# Side-chain swaps in a minibinder against a Lactococcus NTF2 family protein

The target is a nuclear transport factor 2 family protein from Lactococcus.

Target sequence: MKLPKHIEQLLAAQANFDSKAYAANFAETAVVTDEGETYRGPAEIETWNRMTNANYHTVYKPVNFDEEKNVLTVEVSGTFPGSPIVLHQHYIFDAAGKIIKWEVL

Starting binder: MTELEERFRRGLIRKFIRYGYYGQPGKSDEELIPELVEELAELYPDLTDEELRAIVEEVIERLR

In silico complex, binder last:
Amino acid sequence: MKLPKHIEQLLAAQANFDSKAYAANFAETAVVTDEGETYRGPAEIETWNRMTNANYHTVYKPVNFDEEKNVLTVEVSGTFPGSPIVLHQHYIFDAAGKIIKWEVL
Amino acid sequence: MTELEERFRRGLIRKFIRYGYYGQPGKSDEELIPELVEELAELYPDLTDEELRAIVEEVIERLR
Repeated sequence: MKLPKHIEQLLAAQANFDSKAYAANFAETAVVTDEGETYRGPAEIETWNRMTNANYHTVYKPVNFDEEKNVLTVEVSGTFPGSPIVLHQHYIFDAAGKIIKWEVL
Repeated sequence: MTELEERFRRGLIRKFIRYGYYGQPGKSDEELIPELVEELAELYPDLTDEELRAIVEEVIERLR
């Protein structure tokens, strides 16, 4: 599966539960929208990832990447009822290829 | 608690509900709601069952 550079790096950071490395893939102006909440910039995104990891120990298994829509389909497992589930993550990139928008569809 | 920490907490609660709902498609709302409330009450003992039920019902309604 061919993935954009910062998605590959994001998944590698997530596999190690490395929230600092995870957040480093986002641009300074990046926005994460998740569960009706908004997290702006790498510092907030790092904390969001750290707390999600601490509560749910989420593991992502990439299933498919739609290069036209920039949607990554992932199987998500963790310490929540009904694990695993499938999510569709939408990405927008800046000119440097860093993530500027992340959201679940 | 800071405003940012409150946002994380709300997001985490909603995520638990969404994941539990999607991960258990064979259960009815009548089965799911009390189970999710019970599990969330263990995770968030400072929230009442009534508060948690309201959140669970709100999220499930949006997922239908």

All structures here are predicted, and effects on binding are computed from them, not measured.

## Along the binder's first helix

Trial 1 makes the swaps L4Y and L12Y in binder helix 1, and the modelled interface deteriorates. The leucines rest against target helices, L4 on E44 and L12 on M51, T52, N55 and Y56. Tyrosine may be too bulky at either site, but the new complex is too uncertain to tell.

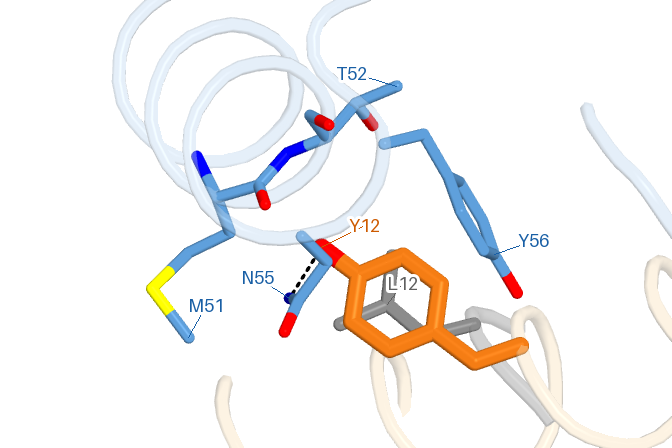
L12Y beside target M51, T52, N55 and Y56, with the old side chain gray, the new one orange and target residues blue. Each close-up shows one of several predicted models, with close polar atoms joined by dashes; a bond that most other predictions lack is treated as absent in the text.

Trial 2 pairs R18Y with Y44I, in a binder loop. Computed binding goes down. Tyrosine cannot keep R18's salt bridge to target E35, while binder Y44 only grazes target N55 and Y56. Lost charge is a plausible cause, though no reliable placement emerges.

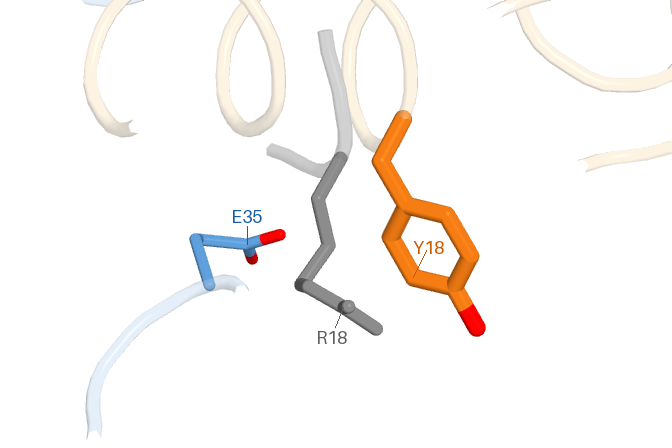
R18Y beside target E35.

With R14N and G23S in trial 3, the modelled interface deteriorates. Binder R14 forms a salt bridge to target E37 and a hydrogen bond to the backbone of target E35; G23 lies lightly against target G82 and I85. The variant has no dependable pose to separate the effects.

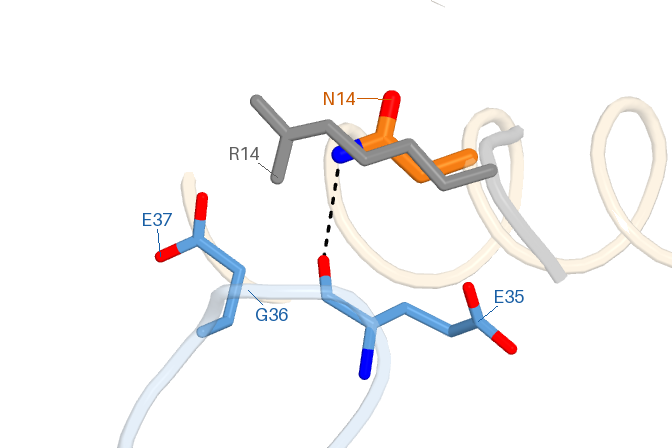
R14N near target E35, G36 and E37.

Trial 4 tests Y19L alone, and computed binding goes down. The binder's tyrosine covers a hydrophobic patch of target F80, I85 and L87. Leucine probably lacks the ring's reach and breadth, although its position is unresolved.

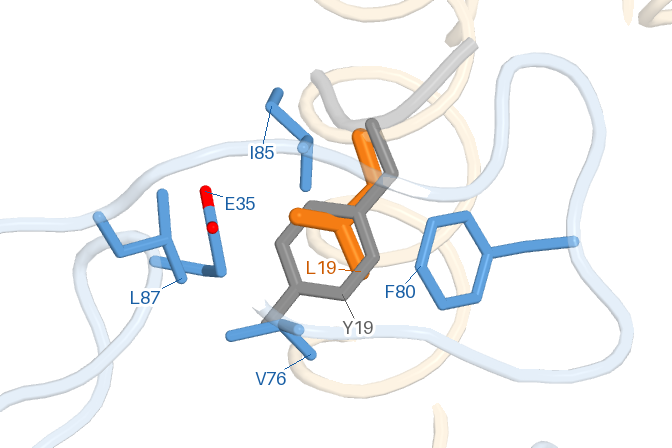
Y19L near target F80, I85 and L87.

Trial 5 combines R18I with the loop swap Q24E, and the modelled interface deteriorates. The arginine that pairs with target E35 is removed, and a negative charge replaces the glutamine lying on target P81 and G82. Either could matter, and the new contacts are uncertain.

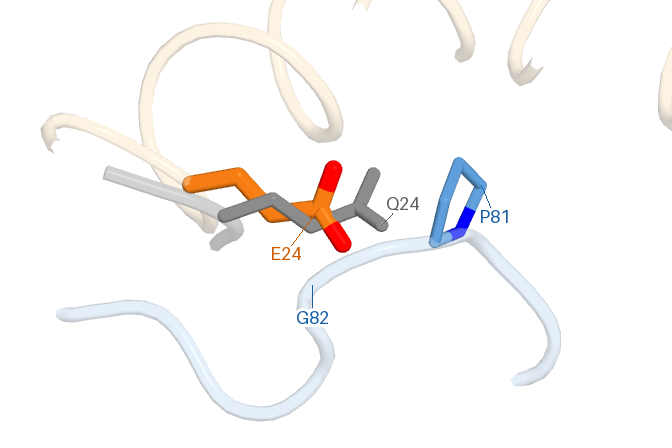
Q24E beside target P81 and G82.

## Helix 2 and the contacts around target D34 to E37

E42R, in trial 6, leaves computed binding about level. Neither side chain at this helix 2 position touches the target steadily, which likely explains why reversing the charge matters so little. The starting binder remains the current lead.

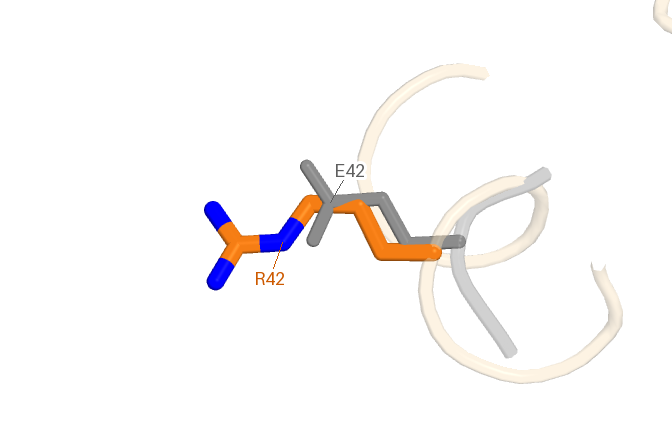
E42R, with no target residue close enough to draw.

Trial 7 tries K15S, and the modelled interface holds steady. The lysine's salt bridge to target D34 and its packing on T52 and Y56 go, but serine hydrogen-bonds to Y56 and still touches target E35. That bond, with some repacking of binder L4 and F8, may offset the loss. K15 stays.

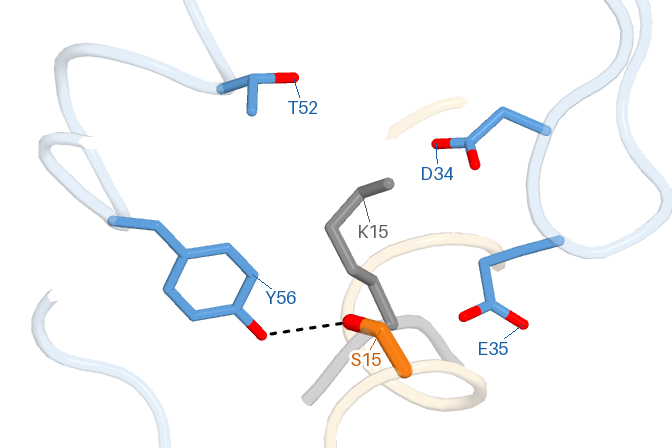
K15S among target D34, E35, T52 and Y56.

Trial 8 joins R14N to E39Q, with little change in computed binding. Asparagine keeps the hydrogen bond to the backbone of target E35 but loses the bridge to E37, while binder Q39 settles against target P81. Either Q39 compensates, or G23S was the main burden in trial 3. Neither swap is kept.

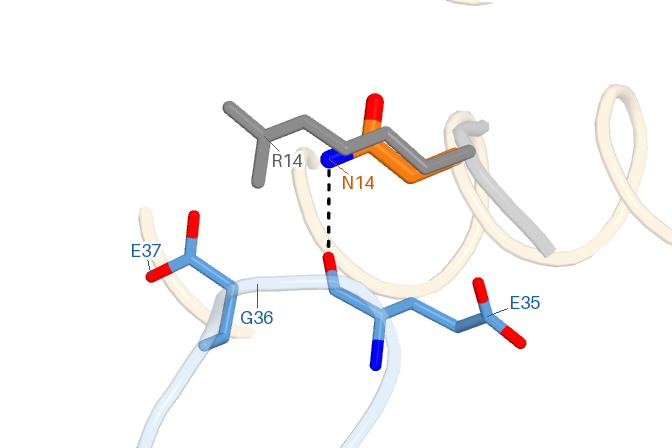
R14N beside target E35, G36 and E37.

In trial 9, R7W and R10K go in together, and the modelled interface deteriorates sharply. Binder R7 bridges to target E44 and hydrogen-bonds to the backbone of T38, while R10 bridges to E37. Lysine retains a charge and tryptophan does not, making R7W the likelier culprit, but no trustworthy pose confirms this.

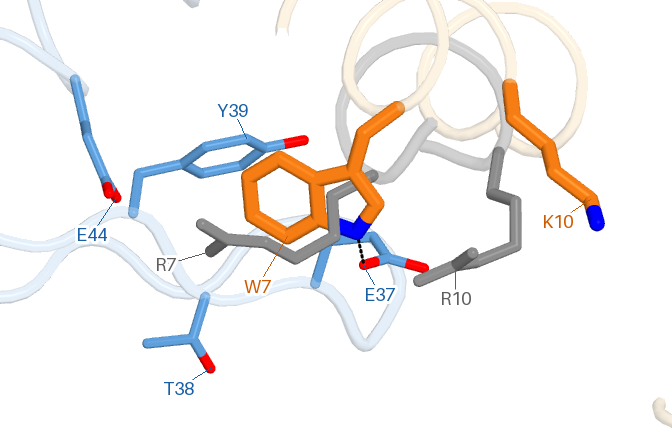
R7W and R10K near target E37, T38, Y39 and E44.

Computed binding under G11I and R14T, in trial 10, goes far down. Binder G11 skims target E35, E37 and Y39, where a branched side chain may not fit, and threonine gives up R14's salt bridge. With the placement uncertain, crowding is only an inference.

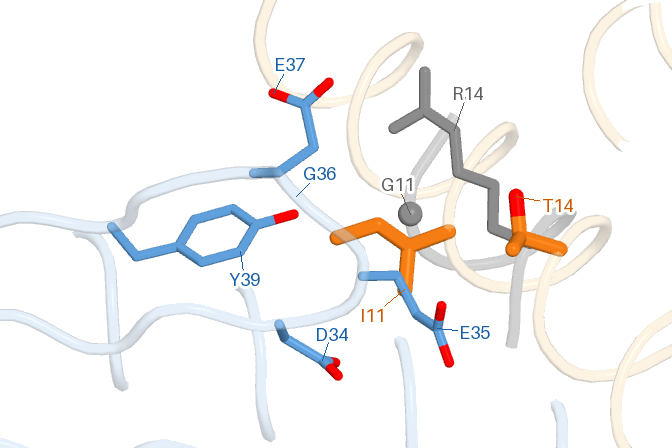
G11I and R14T near target D34, E35, E37 and Y39.

## Facing the target's helical surface and its flanks

Trial 11 introduces L12Q, and the modelled interface improves. Glutamine keeps leucine's packing on target M51 and the backbone hydrogen bond to Y56, and adds hydrogen bonds to T52 and N55. The backbone of binder F16 also bonds to Y56. This partly polar site seems to suit a side chain that can both pack and hydrogen-bond. The variant becomes the current lead.

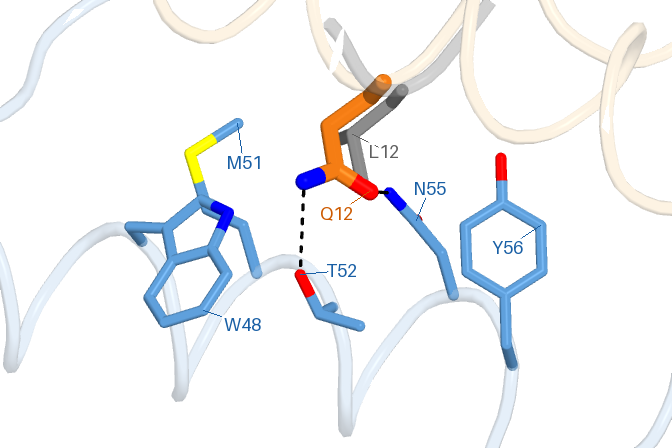
L12Q among target W48, M51, T52, N55 and Y56.

Trial 12 adds R7Y and Y19K to that lead. Computed binding goes down steeply. The swaps remove the charge facing target E44 and put a charge against hydrophobic F80, I85 and L87. Both look unfavorable, and the binder no longer docks convincingly.

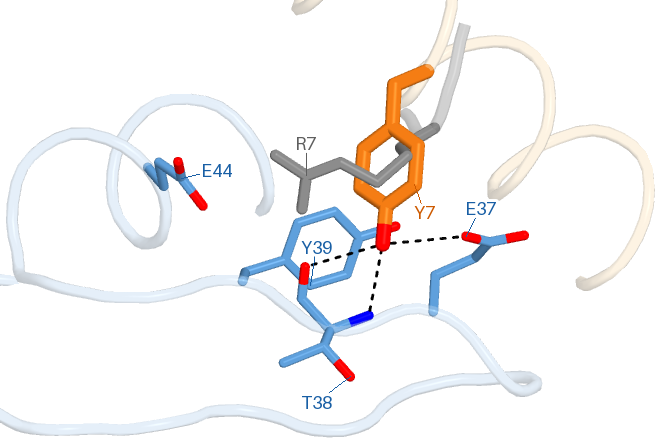
R7Y near target E37, T38, Y39 and E44.

With F8L and F16A in trial 13, the modelled interface improves greatly. Binder L8 retains the phenylalanine's packing on target Y39, T47, W48 and M51, dropping only E44. A16 gives up P81 and the backbone bond to Y56, which it now just brushes, while binder L4 gains target Y39. These contacts do not explain the gain, though smaller side chains may let the helix seat better. Both swaps join the current lead.

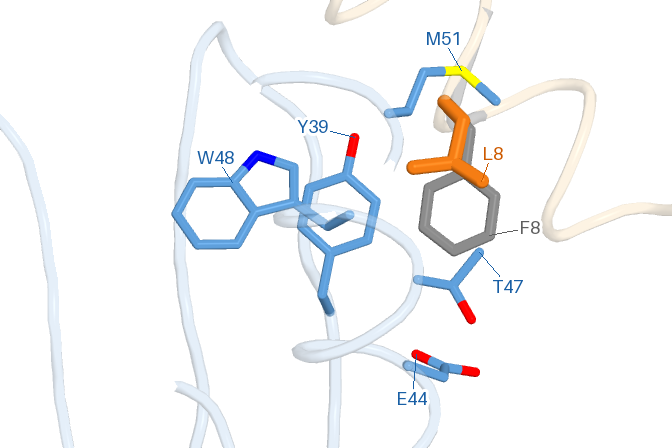
F8L among target Y39, E44, T47, W48 and M51.

## Both binder helices, from target E44 to the P81 loop

Trial 14 brings L4I and E39F, and computed binding goes up. Binder E39 hardly reaches target P81, whereas F39 packs on Y56, T79, F80 and P81. Binder E35 and L36 also gain P81. Meanwhile I4 keeps only target E44, and binder L8 and Y22 lose some packing. The ring's fit on this largely nonpolar surface is the likelier benefit, but it is not tested alone. Both swaps are carried forward.

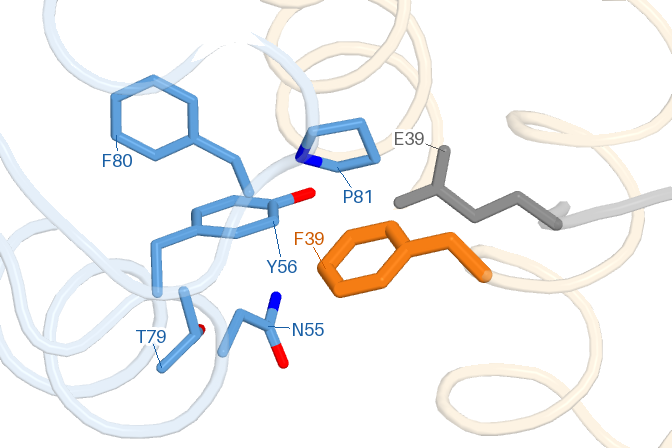
E39F against target Y56, T79, F80 and P81.

Q12E, in trial 15, leaves the modelled interface about the same. Glutamate preserves the hydrogen bonds to target T52 and N55 and packs more broadly, but sits near negatively charged target D34. These effects may cancel, and the current lead keeps Q12.

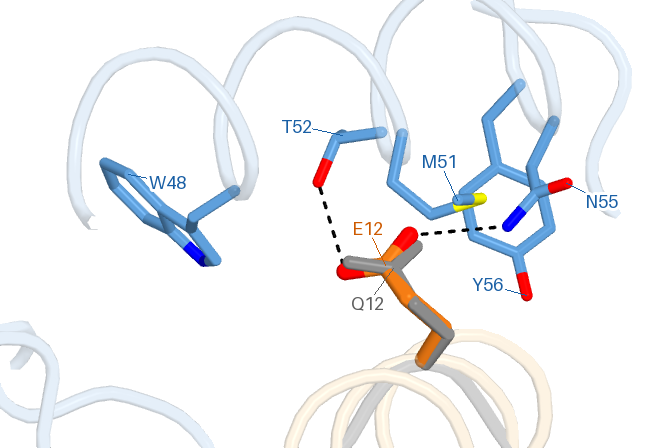
Q12E among target M51, T52, N55 and Y56.

Trial 16 combines Q12R and R18I, and computed binding goes a long way down. R12 still bonds to target N55 but loses T52, and binder L43 slips off N55. I18 scarcely touches target E35, so that salt bridge is gone. Every variant lacking R18 fares worse, though each carries another swap.

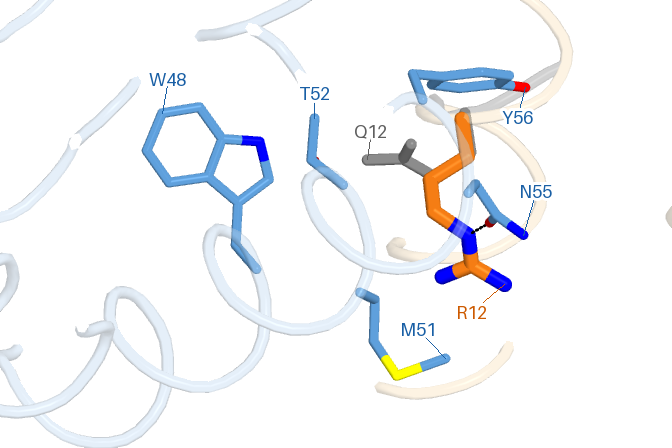
Q12R among target M51, T52, N55 and Y56.

Trial 17 places E35K and L43P in binder helix 2, and the modelled interface deteriorates. Position 35 loses target P81, position 43 loses target N55 and Y56, and binder Y44 no longer hydrogen-bonds to N55. Proline may distort the helix end, but its share cannot be separated from the charge reversal.

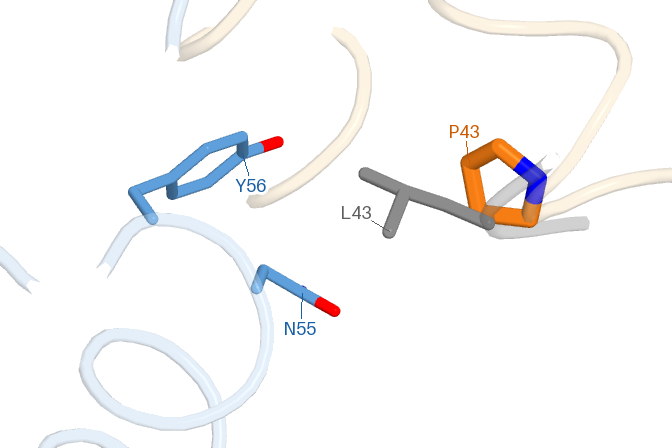
L43P near target N55 and Y56.

For R7Y with Y19L, in trial 18, computed binding goes down heavily. Binder Y7 hydrogen-bonds to target E37 and the T38 backbone but cannot bridge to E44. Binder R10 loses E37, and R14 loses its bond to the backbone of target E35. L19 touches target F80 and I85 but misses L87, consistent with the short reach suspected in trial 4. The current lead stands.

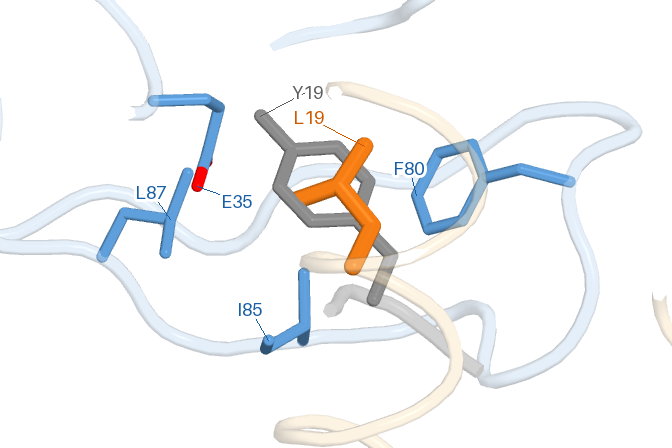
Y19L near target F80, I85 and L87.

## What the target wants from a binder

The best design comes from trial 14 and carries L4I, F8L, L12Q, F16A and E39F. Its modelled interface is confident and greatly improved over the start.

Final binder: MTEIEERLRRGQIRKAIRYGYYGQPGKSDEELIPELVEFLAELYPDLTDEELRAIVEEVIERLR

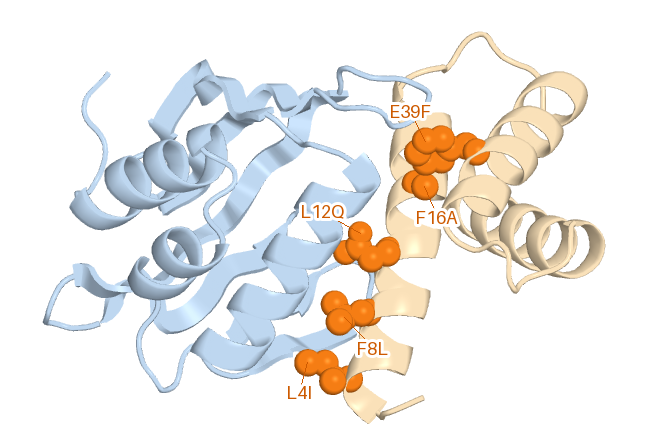
The final complex, with the target pale blue, the binder pale orange and side chains that differ from the start as orange spheres.

The predictions favor positive charge along binder helix 1, facing target E35, E37 and E44. Arginines at binder positions 7, 10, 14 and 18 supply it. The case is strongest for R7 and R18, though it rests on paired swaps; K15 is replaceable, and so is R14 alongside E39Q.

Binder position 12 does best with a medium-length polar side chain, glutamine or glutamate, bonding to target T52 and N55. Leucine at 8 and alanine at 16 are favored together over phenylalanines. Aromatic rings suit other sites: binder Y19 on target F80, I85 and L87, and probably binder F39 between target Y56 and P81.

The predictions argue against shortening Y19 to leucine. More tentatively, they disfavor a charge there, bulk at binder position 11, tyrosine or arginine at 12, and proline at 43.